User: The target is 50S ribosomal protein L17 from Candidatus Roizmanbacteria.

Target sequence: MRKPKFKFGHDANRSLMKKLVYNFFHYGKITTTNAKVKQLKRLIEKVVEKTKVENEANKNILLRYFHSEKLVKKVYQQVGKVFQKRQGGYVSINKLNERISDGVQMVRMQWVEPIVIDFNDEVKAVKIAKKTETEKVKKIEKK

Starting binder: HHHDEDEDDEREERLARLFREMLEALYNAEDRLFRILRELGIPDDRAIEISQIAFIIMFDLMMEIMRYLRNQ

Folding the sequences together gives this model.
């Protein structure tokens, strides 16, 4: 039986996307490349759909991104409720100046409705998210 | 060389550990930059934007470094 190998490109993209989702919910906006925002938008829309119905399956999916039941509860209350009647179109994207170093098109994505999520209980949430990603990568590396 | 699977596994493990360490450093740098910009009086909207742009640039550089190391 073959041991699983660390697929650094796939794991890197997964880690980046989880971070971008977390940051987007934390700050209500995100600035990144056009290529990355296309993937991120699809993912944000899937996550928002999971915030509309509270059940165990959706909670488990949301915990992958937010790592805390307290934060997941806030996401249900402050995102799911706002978008209950909307079907898609949760975010808008604006073009920015190209990145000087390589000319890559930069974009800014934000919510189409006013969303504010209180992340105070998640002090330095980067520390929590970072720890979770490290544990997953470590398990893959072992095999 | 190709006859030692254990050496390949050890190399992959070292690369994965390096990736985690660099990613951790990037997370910390983004957070620190954001705080510094706020302390300098830059409005939150702008400080967030600058920090996010910096992170993406560093992440892209990290990926180039990782690709180089994998091909060695």
């Amino acid at each position: 039986m073959r041991k699983p190998k660390f697929k650094f490109g796939h794991d890197a993209n997964r880690s980046l996307m989880k971070k971008l989702v977390y940051n987007f919910f934390h700050y209500g906006k995100i600035t990144t490349t056009n290529a990355k925002v296309k993937q991120l938008k699809r993912l944000i829309e899937k996550v928002v759909e999971k915030t509309k119905v509270e059940n165990e399956a959706n909670k488990n999916i949301l915990l992958r991104y937010f790592h805390s039941e307290k934060l997941v509860k806030k996401v249900y209350q402050q995102v799911g409720k706002v978008f209950q009647k909307r079907q898609g179109g949760y975010v808008s994207i604006n073009k920015l100046n190209e990145r000087i170093s390589d000319g890559v098109q930069m974009v800014r994505m934000q919510w189409v409705e006013p969303i504010v999520i209180d992340f105070n209980d998640e002090v330095k949430a980067v520390k929590i998210a970072k720890k979770t990603e490290t544990e997953k990568v470590k398990k893959i590396e072992k095999k | 060389h190709h006859h030692d699977e254990d050496e390949d596994d050890e190399r992959e493990e070292r690369l994965a550990r390096l990736f985690r360490e660099m990613l951790e450093a990037l997370y910390n740098a983004e957070d620190r930059l954001f705080r510094i910009l706020r302390e300098l009086g830059i409005p939150d909207d702008r400080a967030i934007e600058i920090s996010q742009i910096a992170f993406i640039i560093m992440f892209d550089l990290m990926m180039e470094i990782m690709r180089y190391l994998r091909n060695q």

All structures and binding changes here come from computational prediction and scoring, not from experiments.

What happens with binder Glu24 to Arg in helix 1, together with Phe55 to Asn in helix 2?

Expert: The predicted effect is negative, so the starting design remains the reference. Glu24 has no steady contact, whereas Phe55 rests against target Lys19. The candidate cannot be placed reliably, and neither mutation can be blamed alone.

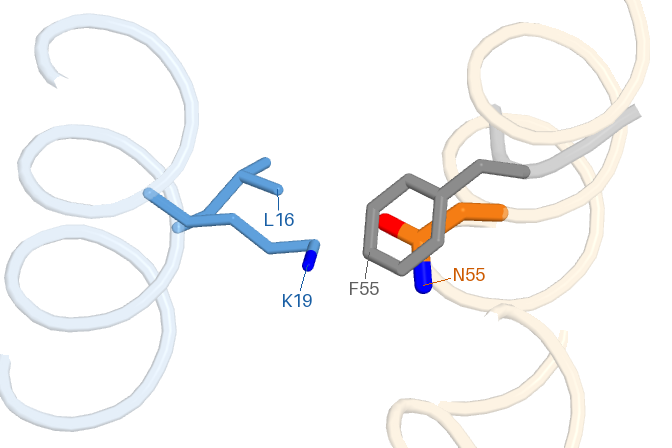
Phe55 to Asn near target Leu16 and Lys19, with the old side chain gray, the new one orange and target residues blue. The close-ups each come from a single predicted structure, whose polar contacts are dashed; the text follows the consensus of the predictions, so the two can differ.

User: What about Phe59 to Asp, in helix 2?

Expert: This is predicted to be deleterious. Phe59 covers target Ala12 and Leu16, and with aspartate the binding mode becomes uncertain. A short, charged side chain probably suits that nonpolar patch poorly.

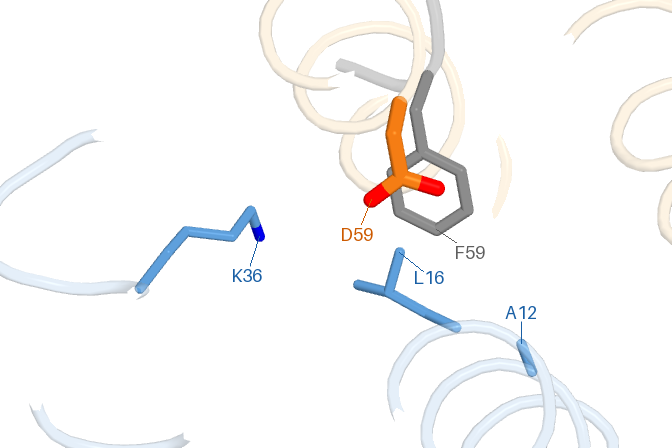
Phe59 to Asp near target Ala12, Leu16 and Lys36.

User: And Ile53 to Tyr, on the same helix?

Expert: The candidate is inferior by the score. Ile53 sits against Thr31 on a target strand. The tyrosine version has no dependable docked structure, so crowding by the larger ring is only a guess.

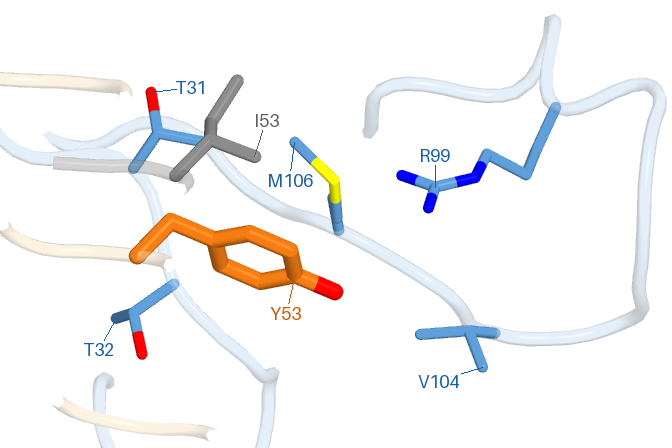
Ile53 to Tyr near target Thr31, Thr32 and Met106.

User: How does the neighboring Gln52 to Asn fare?

Expert: Predicted binding is reduced. Gln52 touches target Ile30 and hydrogen-bonds to the backbone of Thr31. Asparagine keeps the amide but is one carbon shorter and may not reach, though the candidate's placement is too uncertain to tell.

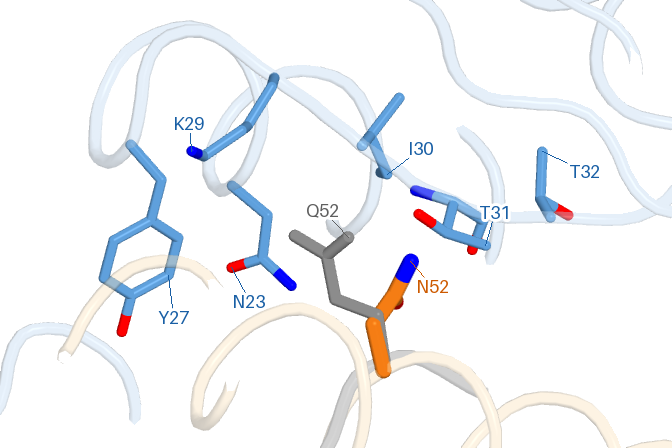
Gln52 to Asn, overlaid on the earlier design's pose, near target Ile30 and Thr31.

User: What does Phe55 to Met do?

Expert: It gives a better predicted binder, which becomes the reference. Methionine keeps the contact with target Lys19. Elsewhere, binder Tyr27 gains hydrogen bonds to target Ser15 and the Leu16 backbone, and binder Asp31 forms a salt bridge with Lys19, while binder Met63 loses target Phe8. The flexible side chain may let helix 1 settle more closely.

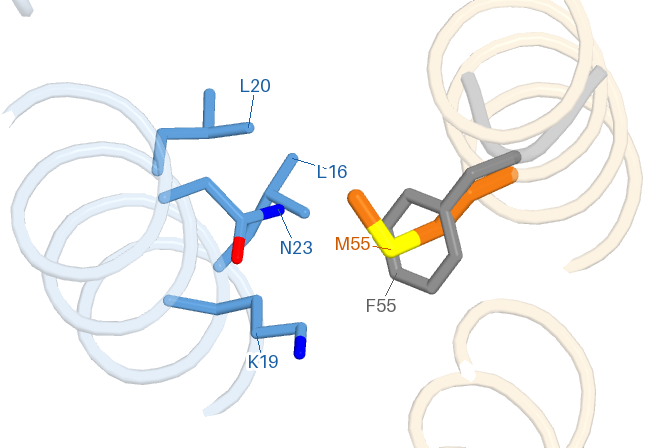
Phe55 to Met near target Leu16, Lys19 and Leu20.

User: And Phe19 to Leu, in helix 1?

Expert: The predicted effect is positive, and Leu19 joins Met55 in the reference. Phenylalanine here touches target Phe8 and Ala12; leucine keeps both and also reaches Phe6. A smaller hydrophobic group may fit more easily beside those rings.

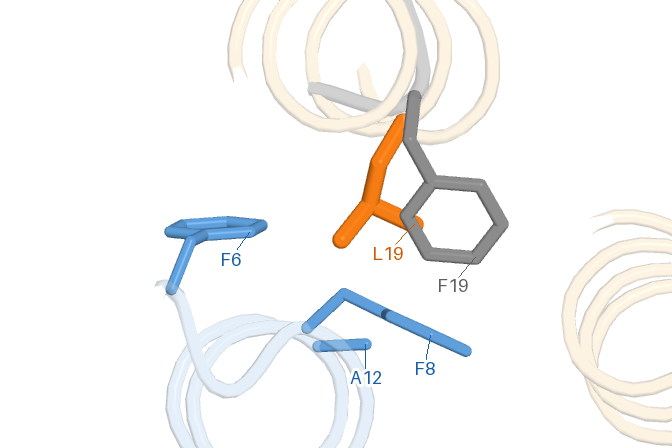
Phe19 to Leu near target Phe6, Phe8 and Ala12.

User: What about Glu12 to Arg in helix 1 with Met63 to Gln in helix 2?

Expert: The pair is predicted to be deleterious. Glu12 lies against target Lys5, so arginine brings two positive charges together. Gln63 trades methionine's packing on target Ala12 for a hydrogen bond to the Gly9 backbone, and binder Arg70 stops packing against target Phe8. Either mutation could be responsible.

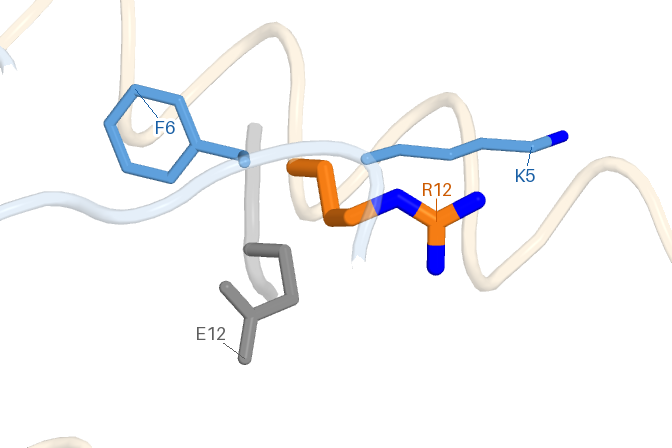
Glu12 to Arg near target Lys5 and Phe6.

User: How does Glu30 to Tyr, in helix 1, compare?

Expert: It is a poorer predicted binder. Glu30 makes a salt bridge with target Lys19 and a hydrogen bond to Asn23. Tyrosine touches both and keeps a hydrogen bond to Asn23, but its packing apparently cannot replace the charge pair.

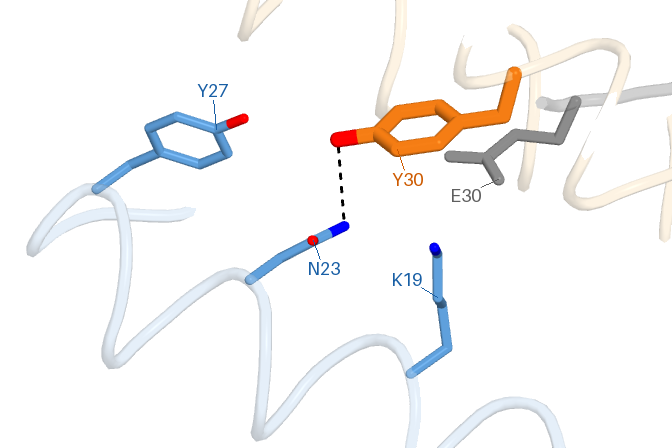
Glu30 to Tyr near target Lys19, Asn23 and Tyr27.

User: And Glu12 to Asp?

Expert: Predicted binding is essentially unchanged, so the reference keeps Glu12. The contact shifts from target Lys5 to Phe6 while the negative charge stays, suggesting that either acid serves beside this loop.

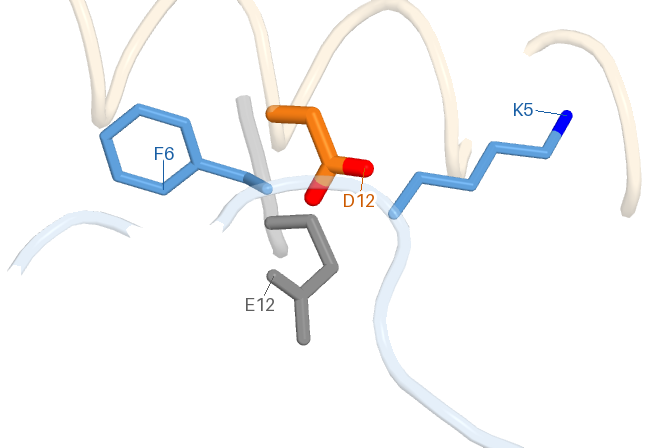
Glu12 to Asp near target Lys5 and Phe6.

User: What happens with Ile53 to Glu?

Expert: The predicted effect is negative. Glutamate gains a salt bridge with target Arg99 but gives up the packing on Thr31. Binder Gln52 also loses its hydrogen bond to the Thr31 backbone, and binder Ile56 loses target Thr32. Taken with the tyrosine result, this suggests that a compact hydrophobic residue seats helix 2 best against the strand.

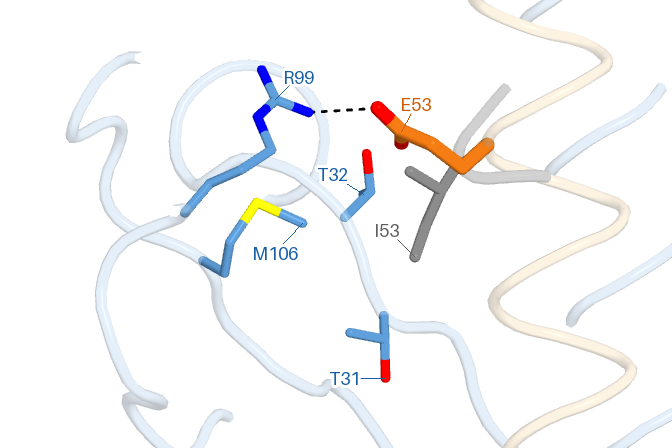
Ile53 to Glu near target Thr31, Thr32 and Arg99.

User: What about Met63 to Phe?

Expert: This candidate is inferior by the score. The ring meets target Gly9 instead of Ala12. Binder Leu23 also loses target Ala12, binder Tyr27 stops packing against target Leu16, and the salt bridge from binder Asp31 to Lys19 disappears. The rigid ring may nudge helix 1 out of position.

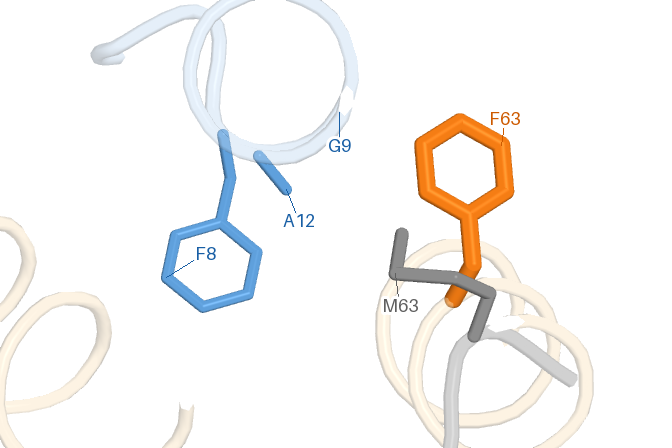
Met63 to Phe near target Phe8, Gly9 and Ala12.

User: And the binder's Tyr27 to Glu, in helix 1?

Expert: Predicted binding is greatly reduced. Tyrosine packs against target Leu16 and Lys19 and hydrogen-bonds to Ser15 and the backbones of Ser15 and Leu16. Glutamate retains only the Lys19 packing. Binder Asp31 loses its salt bridge and Gln52 its backbone hydrogen bond, although Glu49 gains a hydrogen bond to target Thr31. Ring and hydroxyl together seem to anchor the binder on this target helix.

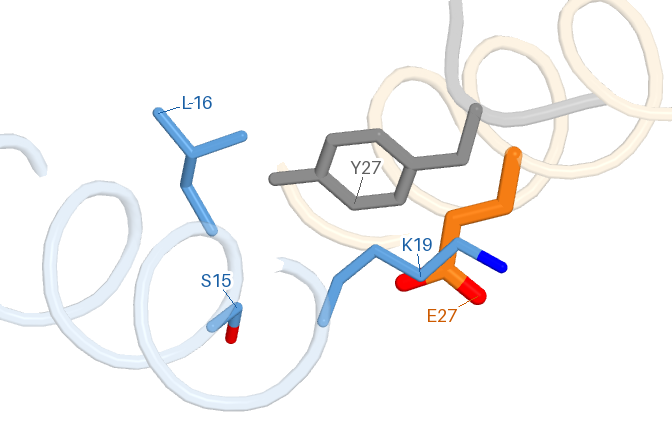
Binder Tyr27 to Glu near target Ser15, Leu16 and Lys19.

User: How about Glu13 to Ile in helix 1 with Ile56 to Pro in helix 2?

Expert: The result is a poorer predicted binder. Position 13 has no lasting contact either way. Ile56 touches target Leu16, Thr32 and Lys36, whereas proline touches Thr33 and Lys36. Binder Glu12 gains a hydrogen bond to the target's Phe6 backbone, and Met55 reaches Leu16. Proline tends to disrupt helices and is the likelier cause, but it is not tested alone.

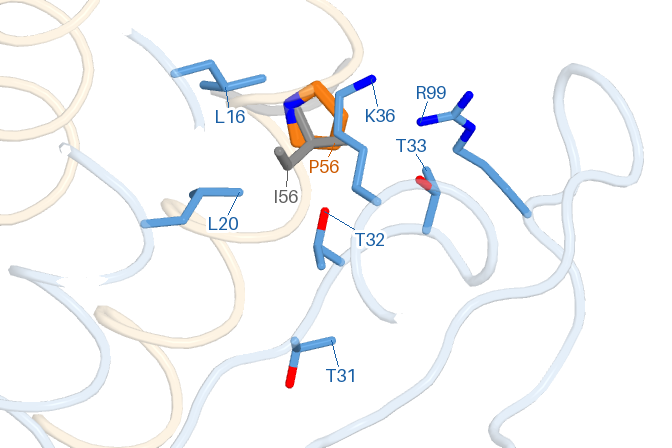
Ile56 to Pro near target Leu16, Thr32, Thr33 and Lys36.

User: What does Arg70 to Trp do, at the end of helix 2?

Expert: It is predicted to be neutral and is not carried forward. Arginine hydrogen-bonds to the backbone of target Phe6 and touches Phe8. Tryptophan spreads along target Lys5 through Phe8 and hydrogen-bonds to the Pro4 and Lys5 backbones, while binder Leu15 picks up Phe8. The contacts do not explain why this broader coverage brings no gain.

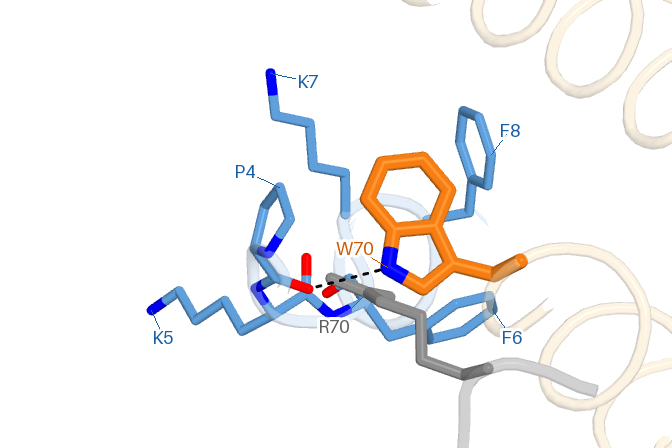
Arg70 to Trp beside target Pro4 through Phe8.

User: And Leu23 to Tyr, in helix 1?

Expert: The predicted effect is strongly negative. Leucine rests on target Ala12, and tyrosine touches both Ala12 and Ser15. That alone does not account for such a drop, though the ring may be too bulky so close to the target helix.

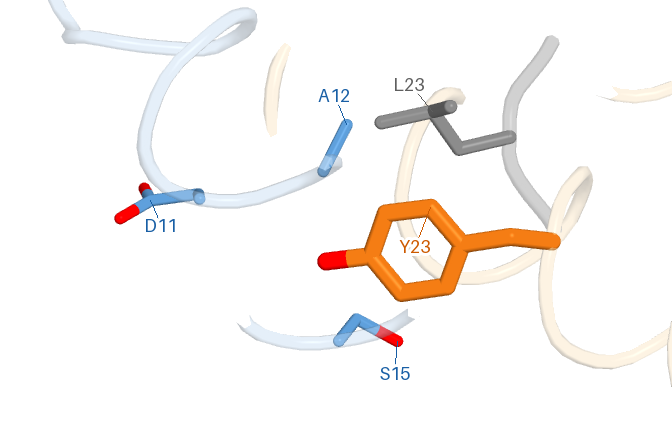
Leu23 to Tyr near target Asp11, Ala12 and Ser15.

User: What about Ile48 to Leu with Ile57 to Arg, both in helix 2?

Expert: This candidate is superior by the score and becomes the reference. Leu48 keeps the contact with target Tyr27 and adds Lys29. Ile57 has no steady partner in the previous reference, but arginine reaches a target loop, lying along Ile100 and Val104 and forming a salt bridge with Asp102. Its long stem and charged tip suit that mixed surface. Binder Glu12 also now touches target Phe6. The credit cannot be divided between the mutations.

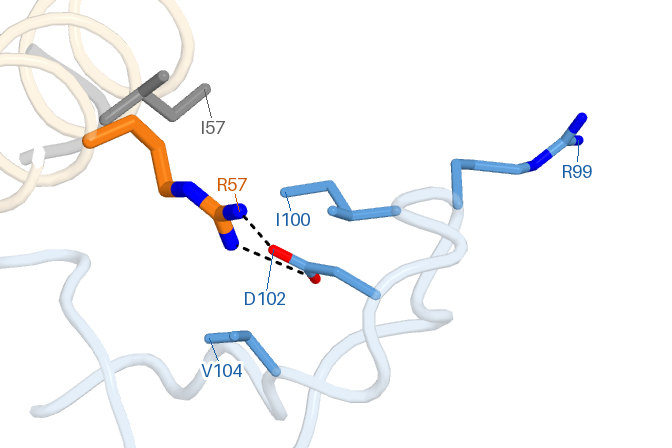
Ile57 to Arg near target Ile100, Asp102 and Val104.

User: And Glu12 to Asp together with Leu48 to Ile?

Expert: Predicted binding is reduced, so neither is kept. Asp12 loses target Phe6, and Ile48 keeps target Tyr27 but loses Lys29. Since Asp12 alone is neutral in an earlier reference, this hints that leucine's shape matters at position 48, without proving it.

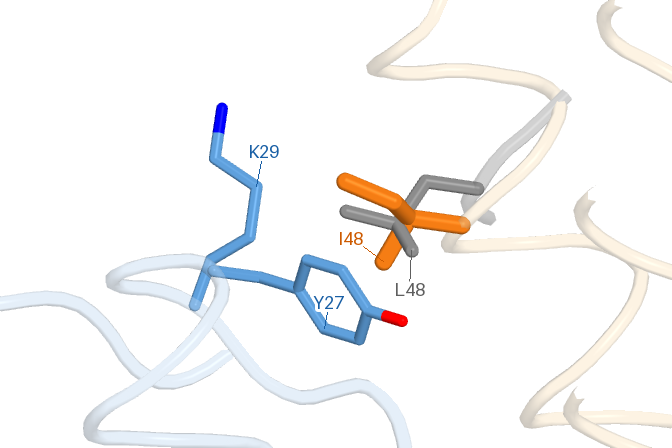
Leu48 to Ile near target Tyr27 and Lys29.

User: Which design is best overall?

Expert: The one carrying Phe19 to Leu, Ile48 to Leu, Phe55 to Met and Ile57 to Arg. It is a far better predicted binder than the start, and its interface is modelled with confidence.

Final binder: HHHDEDEDDEREERLARLLREMLEALYNAEDRLFRILRELGIPDDRALEISQIAMIRMFDLMMEIMRYLRNQ

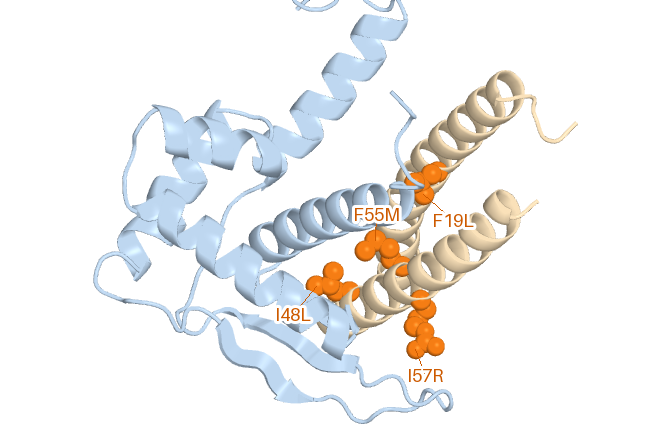
The final complex, with the target pale blue, the binder pale orange and side chains that differ from the start as orange spheres.

User: What does this target want from a binder?

Expert: The predictions favor a hydrophobic face over target Phe8, Ala12 and Leu16, formed by binder Leu19, Leu23, Met55, Ile56, Phe59 and Met63. Binder Tyr27 adds both a ring and hydrogen bonds at target Ser15 and Leu16. Against the strand carrying target Thr31, they favor a full-length glutamine at 52 and a compact isoleucine at 53.

Around this core, they favor complementary charges: binder Glu30 and Asp31 for target Lys19, Asp45 for Lys29, and Asp60 for Lys36. Binder Arg57, which reaches target Asp102, is favored in combination with Leu48. Positions 12 and 70 tolerate some variation.

They disfavor aromatic rings at binder positions 23, 30, 53 and 63, and acids at 27, 53 and 59. Less certainly, they also argue against proline at 56 and a positive charge beside target Lys5.